Target, a HEAT repeat protein from Saccharothrix (possibly a single domain of it): MLADIRTGDPQVANQALLELTYDDPDGDWVEPILLEHLAPKYDVRLRLLATTCLGHLARIHGKITRGTVVPTLRTLLSDPVVGGTAQDALDDIDQFAPAEPRARP

Starting binder, a 120-residue nanobody: QVQLQESGGGLVQPGGSLRLSCAASGSISSDNYMGWYRQTPGNQRELVATIDDDGRTAYADSLKGRFTISRENAENTVYLQMNSLKPEDTAIYYCKYAGYIGGFFYESYWGQGTQVTVSS

This is the structural model for those sequences.
């Protein structure tokens, strides 16, 4: 799967990244892989998917490394390509992996 | 597709209360959350409150205790009770819906926004 991300074919890389995100049982291994693929050197569709998948990690696992992920996503908020997606990912993190335990109504 | 209908904004005195509502219709995912974000001119939208289909909530820290979100799942409608309103709560309040289809597909939709103005 890592080799598929590096192929240069955007559709193969996107599918591999999505599969890694859902296949990692606790998210700790894939999280730095997602963070790497936010960089401007990567294809825009891969950047968008990596941003979305950080939100998926929070949703799937109920946790995320907030000290690293949140500041990184916040630097992207003004990016004209990924900023809206970064906001969606931050919203997911707030909903599913908050810093404090969530109250139920 | 999901459509959002917002209501309940307006002008209110400091210390007053307002209740916002947002009804979602269309293809509603069973795995979703809804809520409000607010925006002032020249600033990014900021979280106010959200609630998912299981009733789990998130609030902006600064608003905790003054604002309460609730949800009627049968109508896919969320309510924001805003108490002890202050001039700094003046903003456009946007409803958001975010849903997950099949565990893979994410979608989000925003309402048109409703103005809340807190002024003497």
């Amino acid at each position: 799967m890592l080799a598929d991300i590096r192929t240069g074919d955007p559709q193969v890389a996107n599918q591999a990244l999505l599969e890694l995100t859902y296949d990692d049982p606790d998210g700790d291994w894939v999280e730095p892989i997602l963070l790497e693929h936010l960089a401007p050197k990567y294809d825009v569709r891969l950047r968008l998917l990596a941003t979305t998948c950080l939100g998926h990690l929070a949703r799937i696992h109920g946790k995320i490394t907030r000290g690293t992920v949140v500041p990184t996503l916040r630097t992207l908020l003004s990016d004209p390509v990924v900023g809206g997606t970064a906001q969606d990912a931050l919203d997911d993190i707030d909903q599913f992996a908050p810093a404090e335990p969530r109250a139920r109504p | 597709q999901v459509q959002l209908q917002e209501s309940g904004g307006g002008l209110v005195q400091p210390g007053g209360s307002l209740r916002l509502s947002c009804a979602a219709s269309g293809s509603i995912s069973s795995d979703n959350y809804m809520g409000w974000y607010r925006q002032t001119p020249g600033n990014q939208r900021e979280l106010v409150a959200t609630i998912d289909d299981d009733g789990r909530t998130a609030y902006a820290d600064s608003l905790k205790g003054r604002f309460t979100i609730s949800r009627e799942n049968a109508e896919n409608t969320v309510y924001l009770q805003m108490n002890s309103l202050k001039p700094e709560d003046t903003a456009i309040y946007y409803c958001k819906y975010a849903g997950y289809i099949g565990g893979f597909f994410y979608e989000s939709y925003w309402g048109q926004g409703t103005q809340v103005t807190v002024s003497s």

The site was largely helical. On the target, Leu18, Tyr22, His56 and Arg59 formed one side, and the acidic Asp88, Asp91 and Asp92 led on to Gln95, Phe96 and a loop ending at Pro105. The nanobody, numbered sequentially, set CDR3 against the first two regions, CDR1 near Arg59 and Phe96, and CDR2 against Gln95 and the loop. Every structure and outcome described here came from computation, not from an assay.

## Mutant 1: T57F

T57F left computed binding about level. Thr57, in CDR2, had hydrogen-bonded to the backbone of target Ala103, whereas the phenylalanine lay against the target's Ala103, Arg104 and Pro105. The added nonpolar contact may simply have offset the lost bond. The starting design remained the running best.

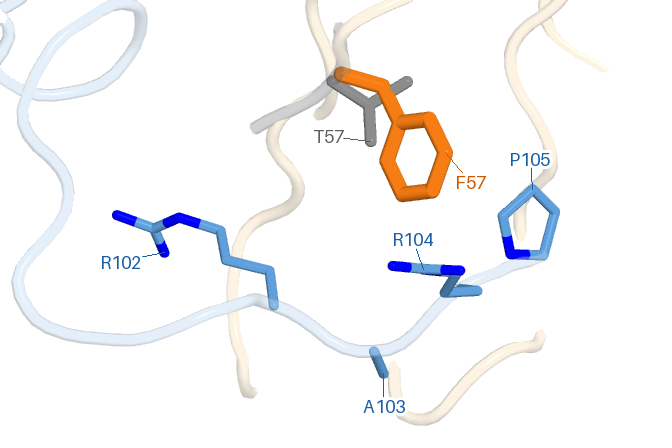
T57F beside target Arg102 to Pro105, with the old side chain gray, the new one orange and target residues blue. Here and below, any dashes link polar atoms that lie close in one sampled model; the text goes by what most predictions agree on, which may be fewer bonds.

## Mutant 2: D54E/S108D

The predicted effect of D54E/S108D was negative. In CDR2, the backbone of Asp54 had bonded to target Arg104, and in CDR3, Ser108 had bonded to target Asp88. The mutant could not be placed reliably. A carboxylate facing Asp88 would be expected to repel it, although the two edits were not separated.

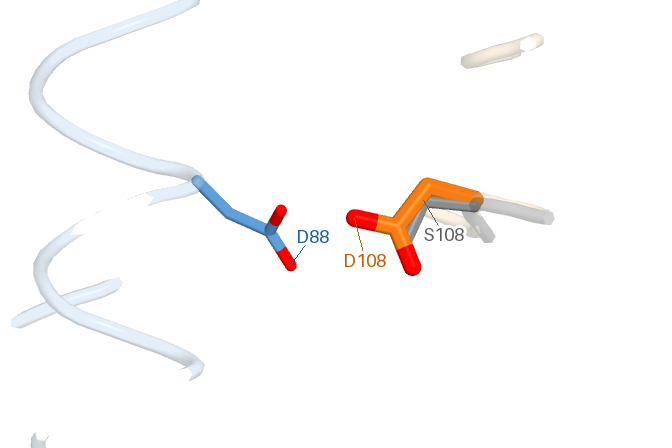
S108D, laid onto the earlier design's pose, with target Asp88.

## Mutant 3: Y33F/T57F/A98R

With Y33F/T57F/A98R, computed binding went up, and all three edits were carried forward. Ala98 in CDR3 had made no lasting contact, but arginine formed salt bridges with target Asp88 and Asp92, a natural match for this acidic surface. In CDR1, Phe33 gave up the tyrosine's hydrogen bonds to target Asp92 while staying against Gln95 and Phe96. Phe57 met target Arg102 and Arg104.

The pose shifted, and the binder's Lys96 and Ser108 lost their bonds to Asp88. The new salt bridges were a plausible source of the gain, but no edit could be credited alone.

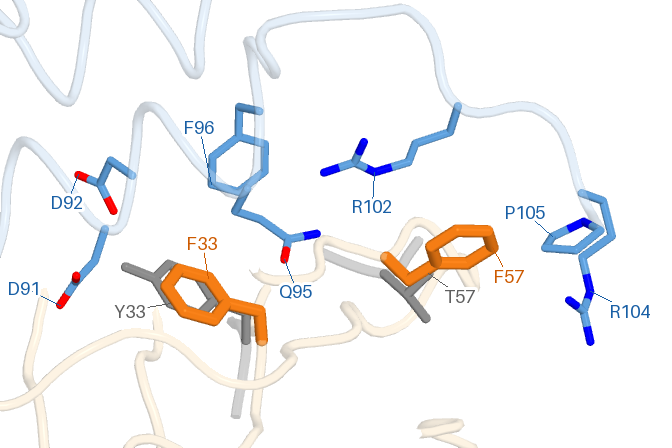
Y33F and T57F with target Asp91, Asp92, Gln95, Phe96, Arg102, Arg104 and Pro105.

## Mutant 4: D52N/F104V

D52N/F104V sent computed binding sharply down. Asp52 in CDR2 had hydrogen-bonded to target Gln95, and Phe104 in CDR3 had rested on target Leu18 and Tyr22. No dependable complex emerged. Valine may have been too short to cover that hydrophobic patch, though the loss of charge at binder position 52 could also have contributed.

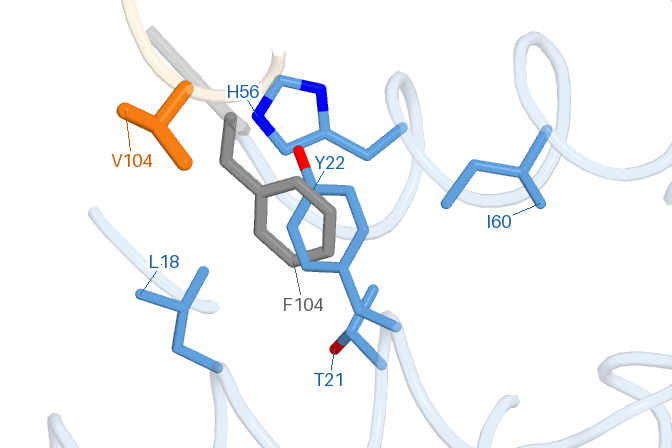
F104V with target Leu18, Thr21, Tyr22, His56 and Ile60.

## Mutant 5: Y59F/F104H

For Y59F/F104H the predicted effect was negative. The binder's Tyr59 had only grazed target Arg102, and phenylalanine there found no regular partner. His104 still reached target Leu18 and Tyr22, but its smaller, more polar ring probably suited them less well. The binder's Tyr106 also lost its hold on target Asp88.

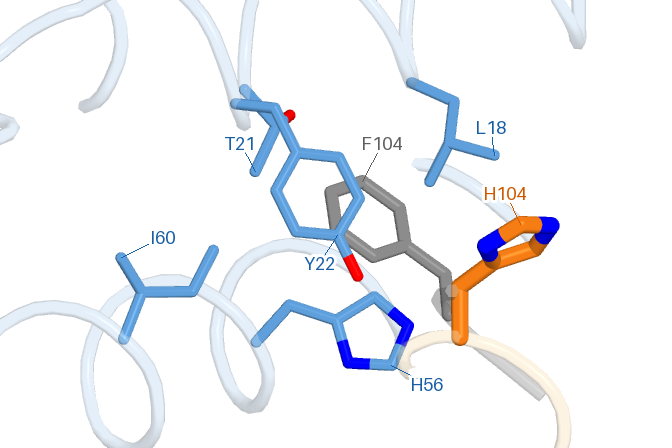
F104H with target Leu18, Thr21, Tyr22, His56 and Ile60.

## Mutant 6: A58N

Computed binding fell with A58N. Ala58 in CDR2 had lightly brushed target Asp94 and Gln95, while asparagine hydrogen-bonded to the Asp94 backbone and to target Arg102. Elsewhere, the binder's Lys96 regained its salt bridge to target Asp88 and Tyr106 lost contact with that residue. These contacts did not readily explain the decline.

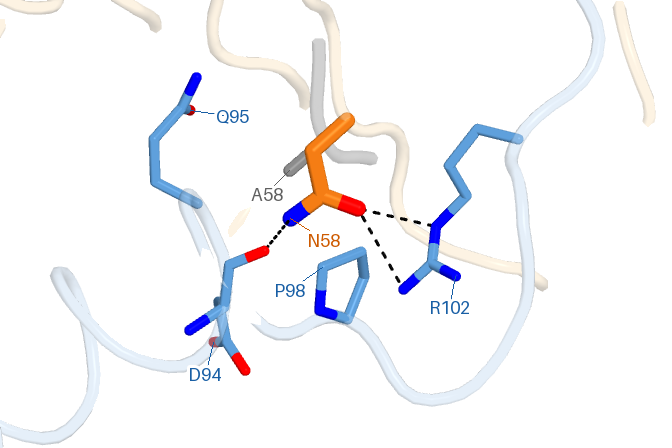
A58N with target Asp94, Gln95, Pro98 and Arg102.

## Mutant 7: D54S/G103W

D54S/G103W had a positive predicted effect and became the running best. Neither aspartate nor serine at binder position 54 held a contact in this pose. In CDR3, Gly103 had only skimmed target Arg59, whereas tryptophan spread over target Leu18, Tyr22 and His56 and bonded to Arg59 through its backbone. Burying a broad ring on this hydrophobic and aromatic surface was the likelier cause, although it was not tested alone.

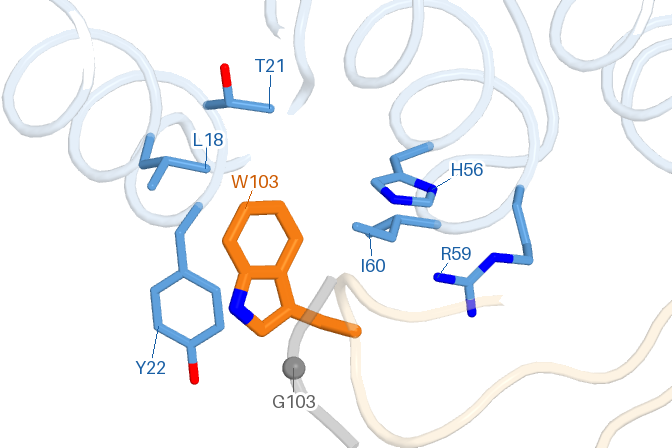
G103W with target Leu18, Thr21, Tyr22, His56, Arg59 and Ile60.

## Mutant 8: F33A/D52T/W103G

The predicted effect of F33A/D52T/W103G was strongly negative, and the binder's position became uncertain. The edits removed the Phe33 ring from target Asp91, Gln95 and Phe96, replaced the aspartate that bonded to Gln95, and stripped the tryptophan from target Leu18, Tyr22 and His56. Disturbing both ends of the interface at once was probably too much.

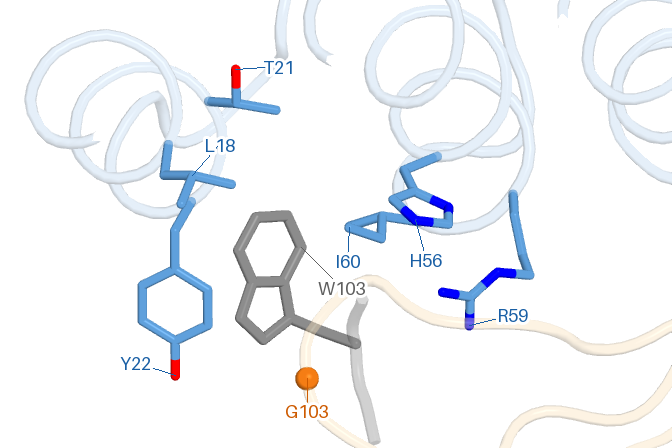
W103G, laid onto the earlier design's pose, with target Leu18, Tyr22, His56 and Arg59.

## Mutant 9: G102D/W103P

G102D/W103P lowered computed binding. Gly102 in CDR3 had lain at the edge of target Arg59, yet aspartate formed no salt bridge with it. Pro103 made backbone bonds to target Tyr22 and Arg59 and touched the Tyr22 side chain, but did not reach Leu18 or His56. The reduced coverage may have accounted for the drop.

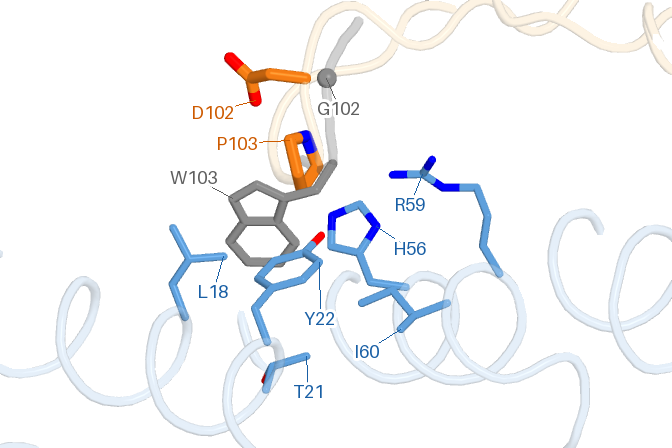
W103P and G102D with target Leu18, Tyr22, His56 and Arg59.

## Mutant 10: S108N

Computed binding rose with S108N, which was kept in the running best. Ser108 had by now only marginal contact with target Asp88, and asparagine restored a hydrogen bond, presumably because its neutral amide could reach farther toward the carboxylate. The binder's Trp103 also gained contact with target Thr21.

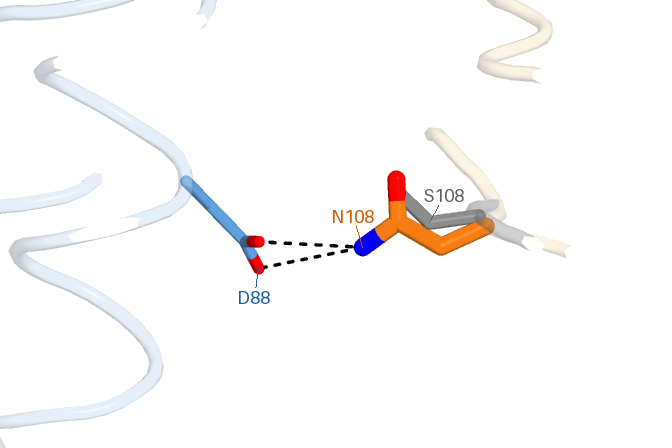
S108N with target Asp88.

## Mutant 11: N108V

N108V had a large negative predicted effect. Valine, whose side chain cannot donate a hydrogen bond, hardly met target Asp88. The binder's Arg98 also lost its close fit against Asp88 and its bond to that backbone, and Trp103 exchanged target His56 for Ile60. Asn108 therefore seemed to help steady the surrounding contacts.

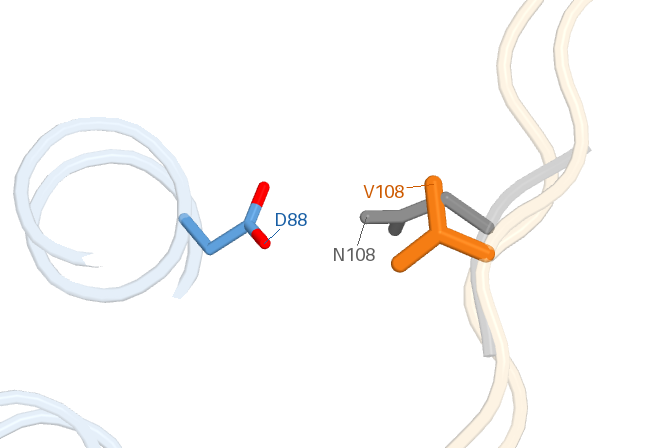
N108V with target Asp88.

## Mutant 12: R98K/W103P

Under R98K/W103P, computed binding went down. Lysine kept the salt bridge to target Asp92 and the bond to the Asp88 backbone, but lost the Asp88 salt bridge. Proline retained only Tyr22 among the tryptophan's target partners, and the binder's Phe104 came away from target Leu49, Thr52 and His56. Either edit could have been responsible.

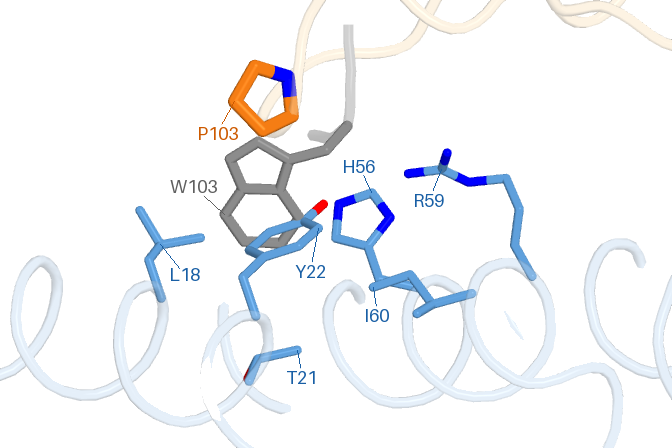
W103P with target Leu18, Thr21, Tyr22, His56, Arg59 and Ile60.

## Mutant 13: D31E/R56Q/R98G

D31E/R56Q/R98G drove computed binding far down, leaving no trustworthy placement. Asp31 in CDR1 had paired with target Arg59. Arg56 in CDR2 had bonded to target Gln95 through its backbone and lain against Phe96 and the like-charged Arg102. Any relief of that repulsion did not rescue the mutant. Removing Arg98 from target Asp88 and Asp92 was a likely, though unisolated, cause.

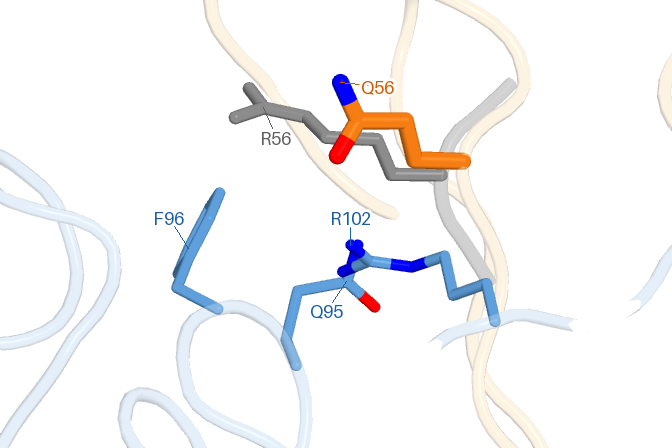
R56Q, laid onto the earlier design's pose, with target Gln95, Phe96 and Arg102.

## Mutant 14: R98H

On its own, R98H had a strongly negative predicted effect. Where arginine had bridged target Asp88 and Asp92, histidine made only faint contact with them. Being shorter and mostly uncharged at neutral pH, it apparently lacked both the reach and the charge that these aspartates called for.

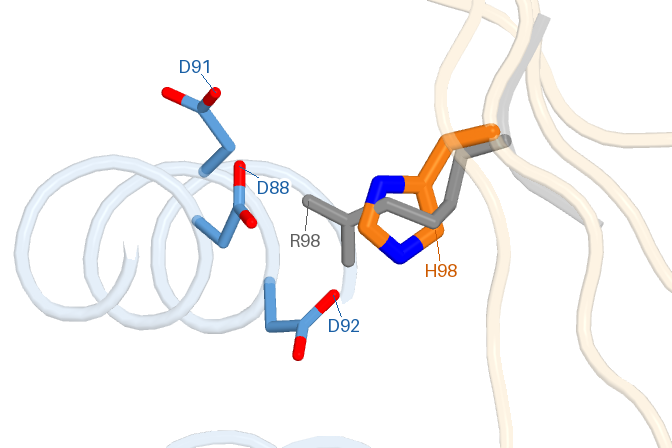
R98H with target Asp88, Asp91 and Asp92.

## Mutant 15: F33Y

Restoring the original tyrosine with F33Y reduced computed binding. Tyr33 regained a hydrogen bond to target Asp92 and stayed against Gln95 and Phe96, but no longer rested on Asp91. The binder's Arg98 lost its bond to the target Asp88 backbone, and Trp103 and Phe104 left target His56 and Thr52, respectively. The hydroxyl may have nudged CDR3 out of its preferred fit.

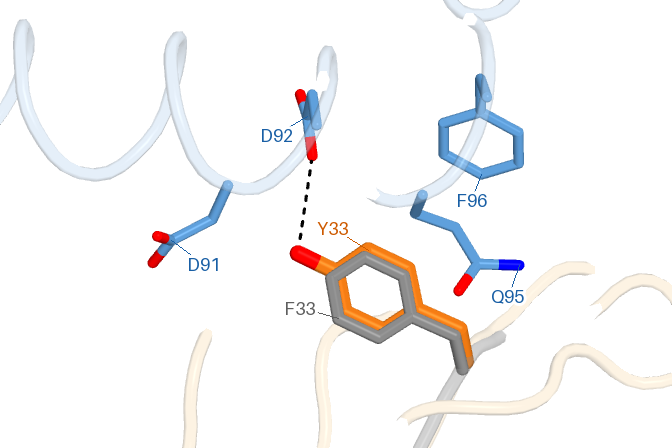
F33Y with target Asp91, Asp92, Gln95 and Phe96.

## Mutant 16: G102E/W103H/F104Y

The predicted effect was negative for G102E/W103H/F104Y. In CDR3, Glu102 found no stable partner, and His103 kept only Tyr22 of the tryptophan's target contacts. Tyr104 retained target Leu18 and its backbone bond to His56, but touched Tyr22 instead of Leu49 and Thr52. The binder's Tyr106 also let go of target Asp88. Together, these more polar residues seemed to fill the patch less well.

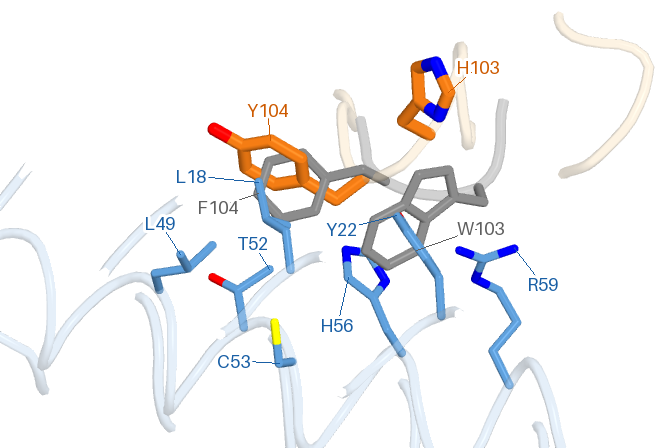
F104Y and W103H with target Leu18, Tyr22, Leu49, Thr52, His56 and Arg59.

## Mutant 17: R98F

Computed binding dropped steeply with R98F, and the complex could not be modelled with confidence. A phenyl ring could replace neither the salt bridges to target Asp88 and Asp92 nor the arginine's hydrogen bonding. As with histidine, this suggested that bulk was no substitute for positive charge.

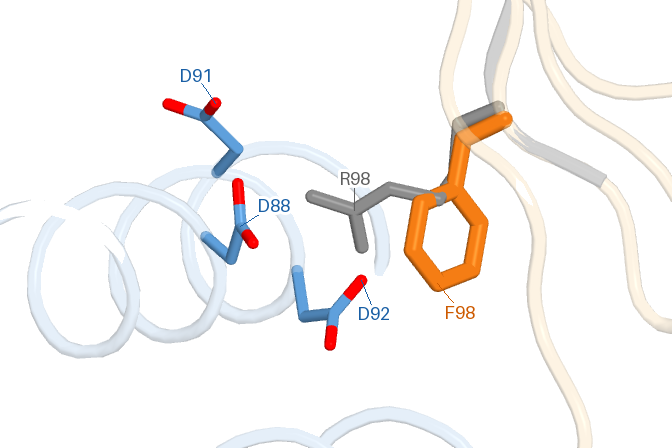
R98F, laid onto the earlier design's pose, with target Asp88, Asp91 and Asp92.

## The final design and the target's preferences

The best design overall was mutant 10, carrying Y33F/D54S/T57F/A98R/G103W/S108N. Its interface was modelled with confidence, and its predicted binding was far above that of the start.

Final sequence: QVQLQESGGGLVQPGGSLRLSCAASGSISSDNFMGWYRQTPGNQRELVATIDDSGRFAYADSLKGRFTISRENAENTVYLQMNSLKPEDTAIYYCKYRGYIGWFFYENYWGQGTQVTVSS

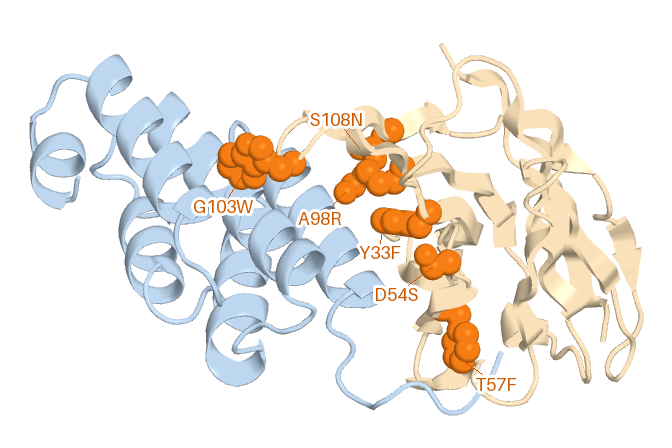
The whole final complex, with the target pale blue, the binder pale orange and side chains that differ from the start as orange spheres.

At the target's acidic stretch, the predictions favored positive charges and hydrogen-bond donors. The clearest needs were arginine at binder position 98, spanning Asp88 and Asp92, and asparagine at 108, bonding to Asp88. The binder's Lys96, Tyr100 and Tyr106 completed this network.

Over target Leu18, Tyr22 and His56, the predictions favored large hydrophobic rings, Trp103 and Phe104, although the evidence came from combined edits. Against target Gln95 and Phe96, phenylalanine was preferred to tyrosine at binder position 33. The binder's Asp31 paired with target Arg59, and Thr50 and Asp52 bonded to Gln95, but none was tested alone. Phe57 covered the target's loop with no clear benefit of its own.

The changes to avoid, by these predictions, were replacing Arg98 with an uncharged residue, placing valine or probably an acid at binder position 108, and shrinking the CDR3 rings at 103 and 104 or making them more polar. Extra hydrogen bonds from Tyr33 or Asn58 were also disfavored, and both coincided with the loss of CDR3 contacts to target Asp88.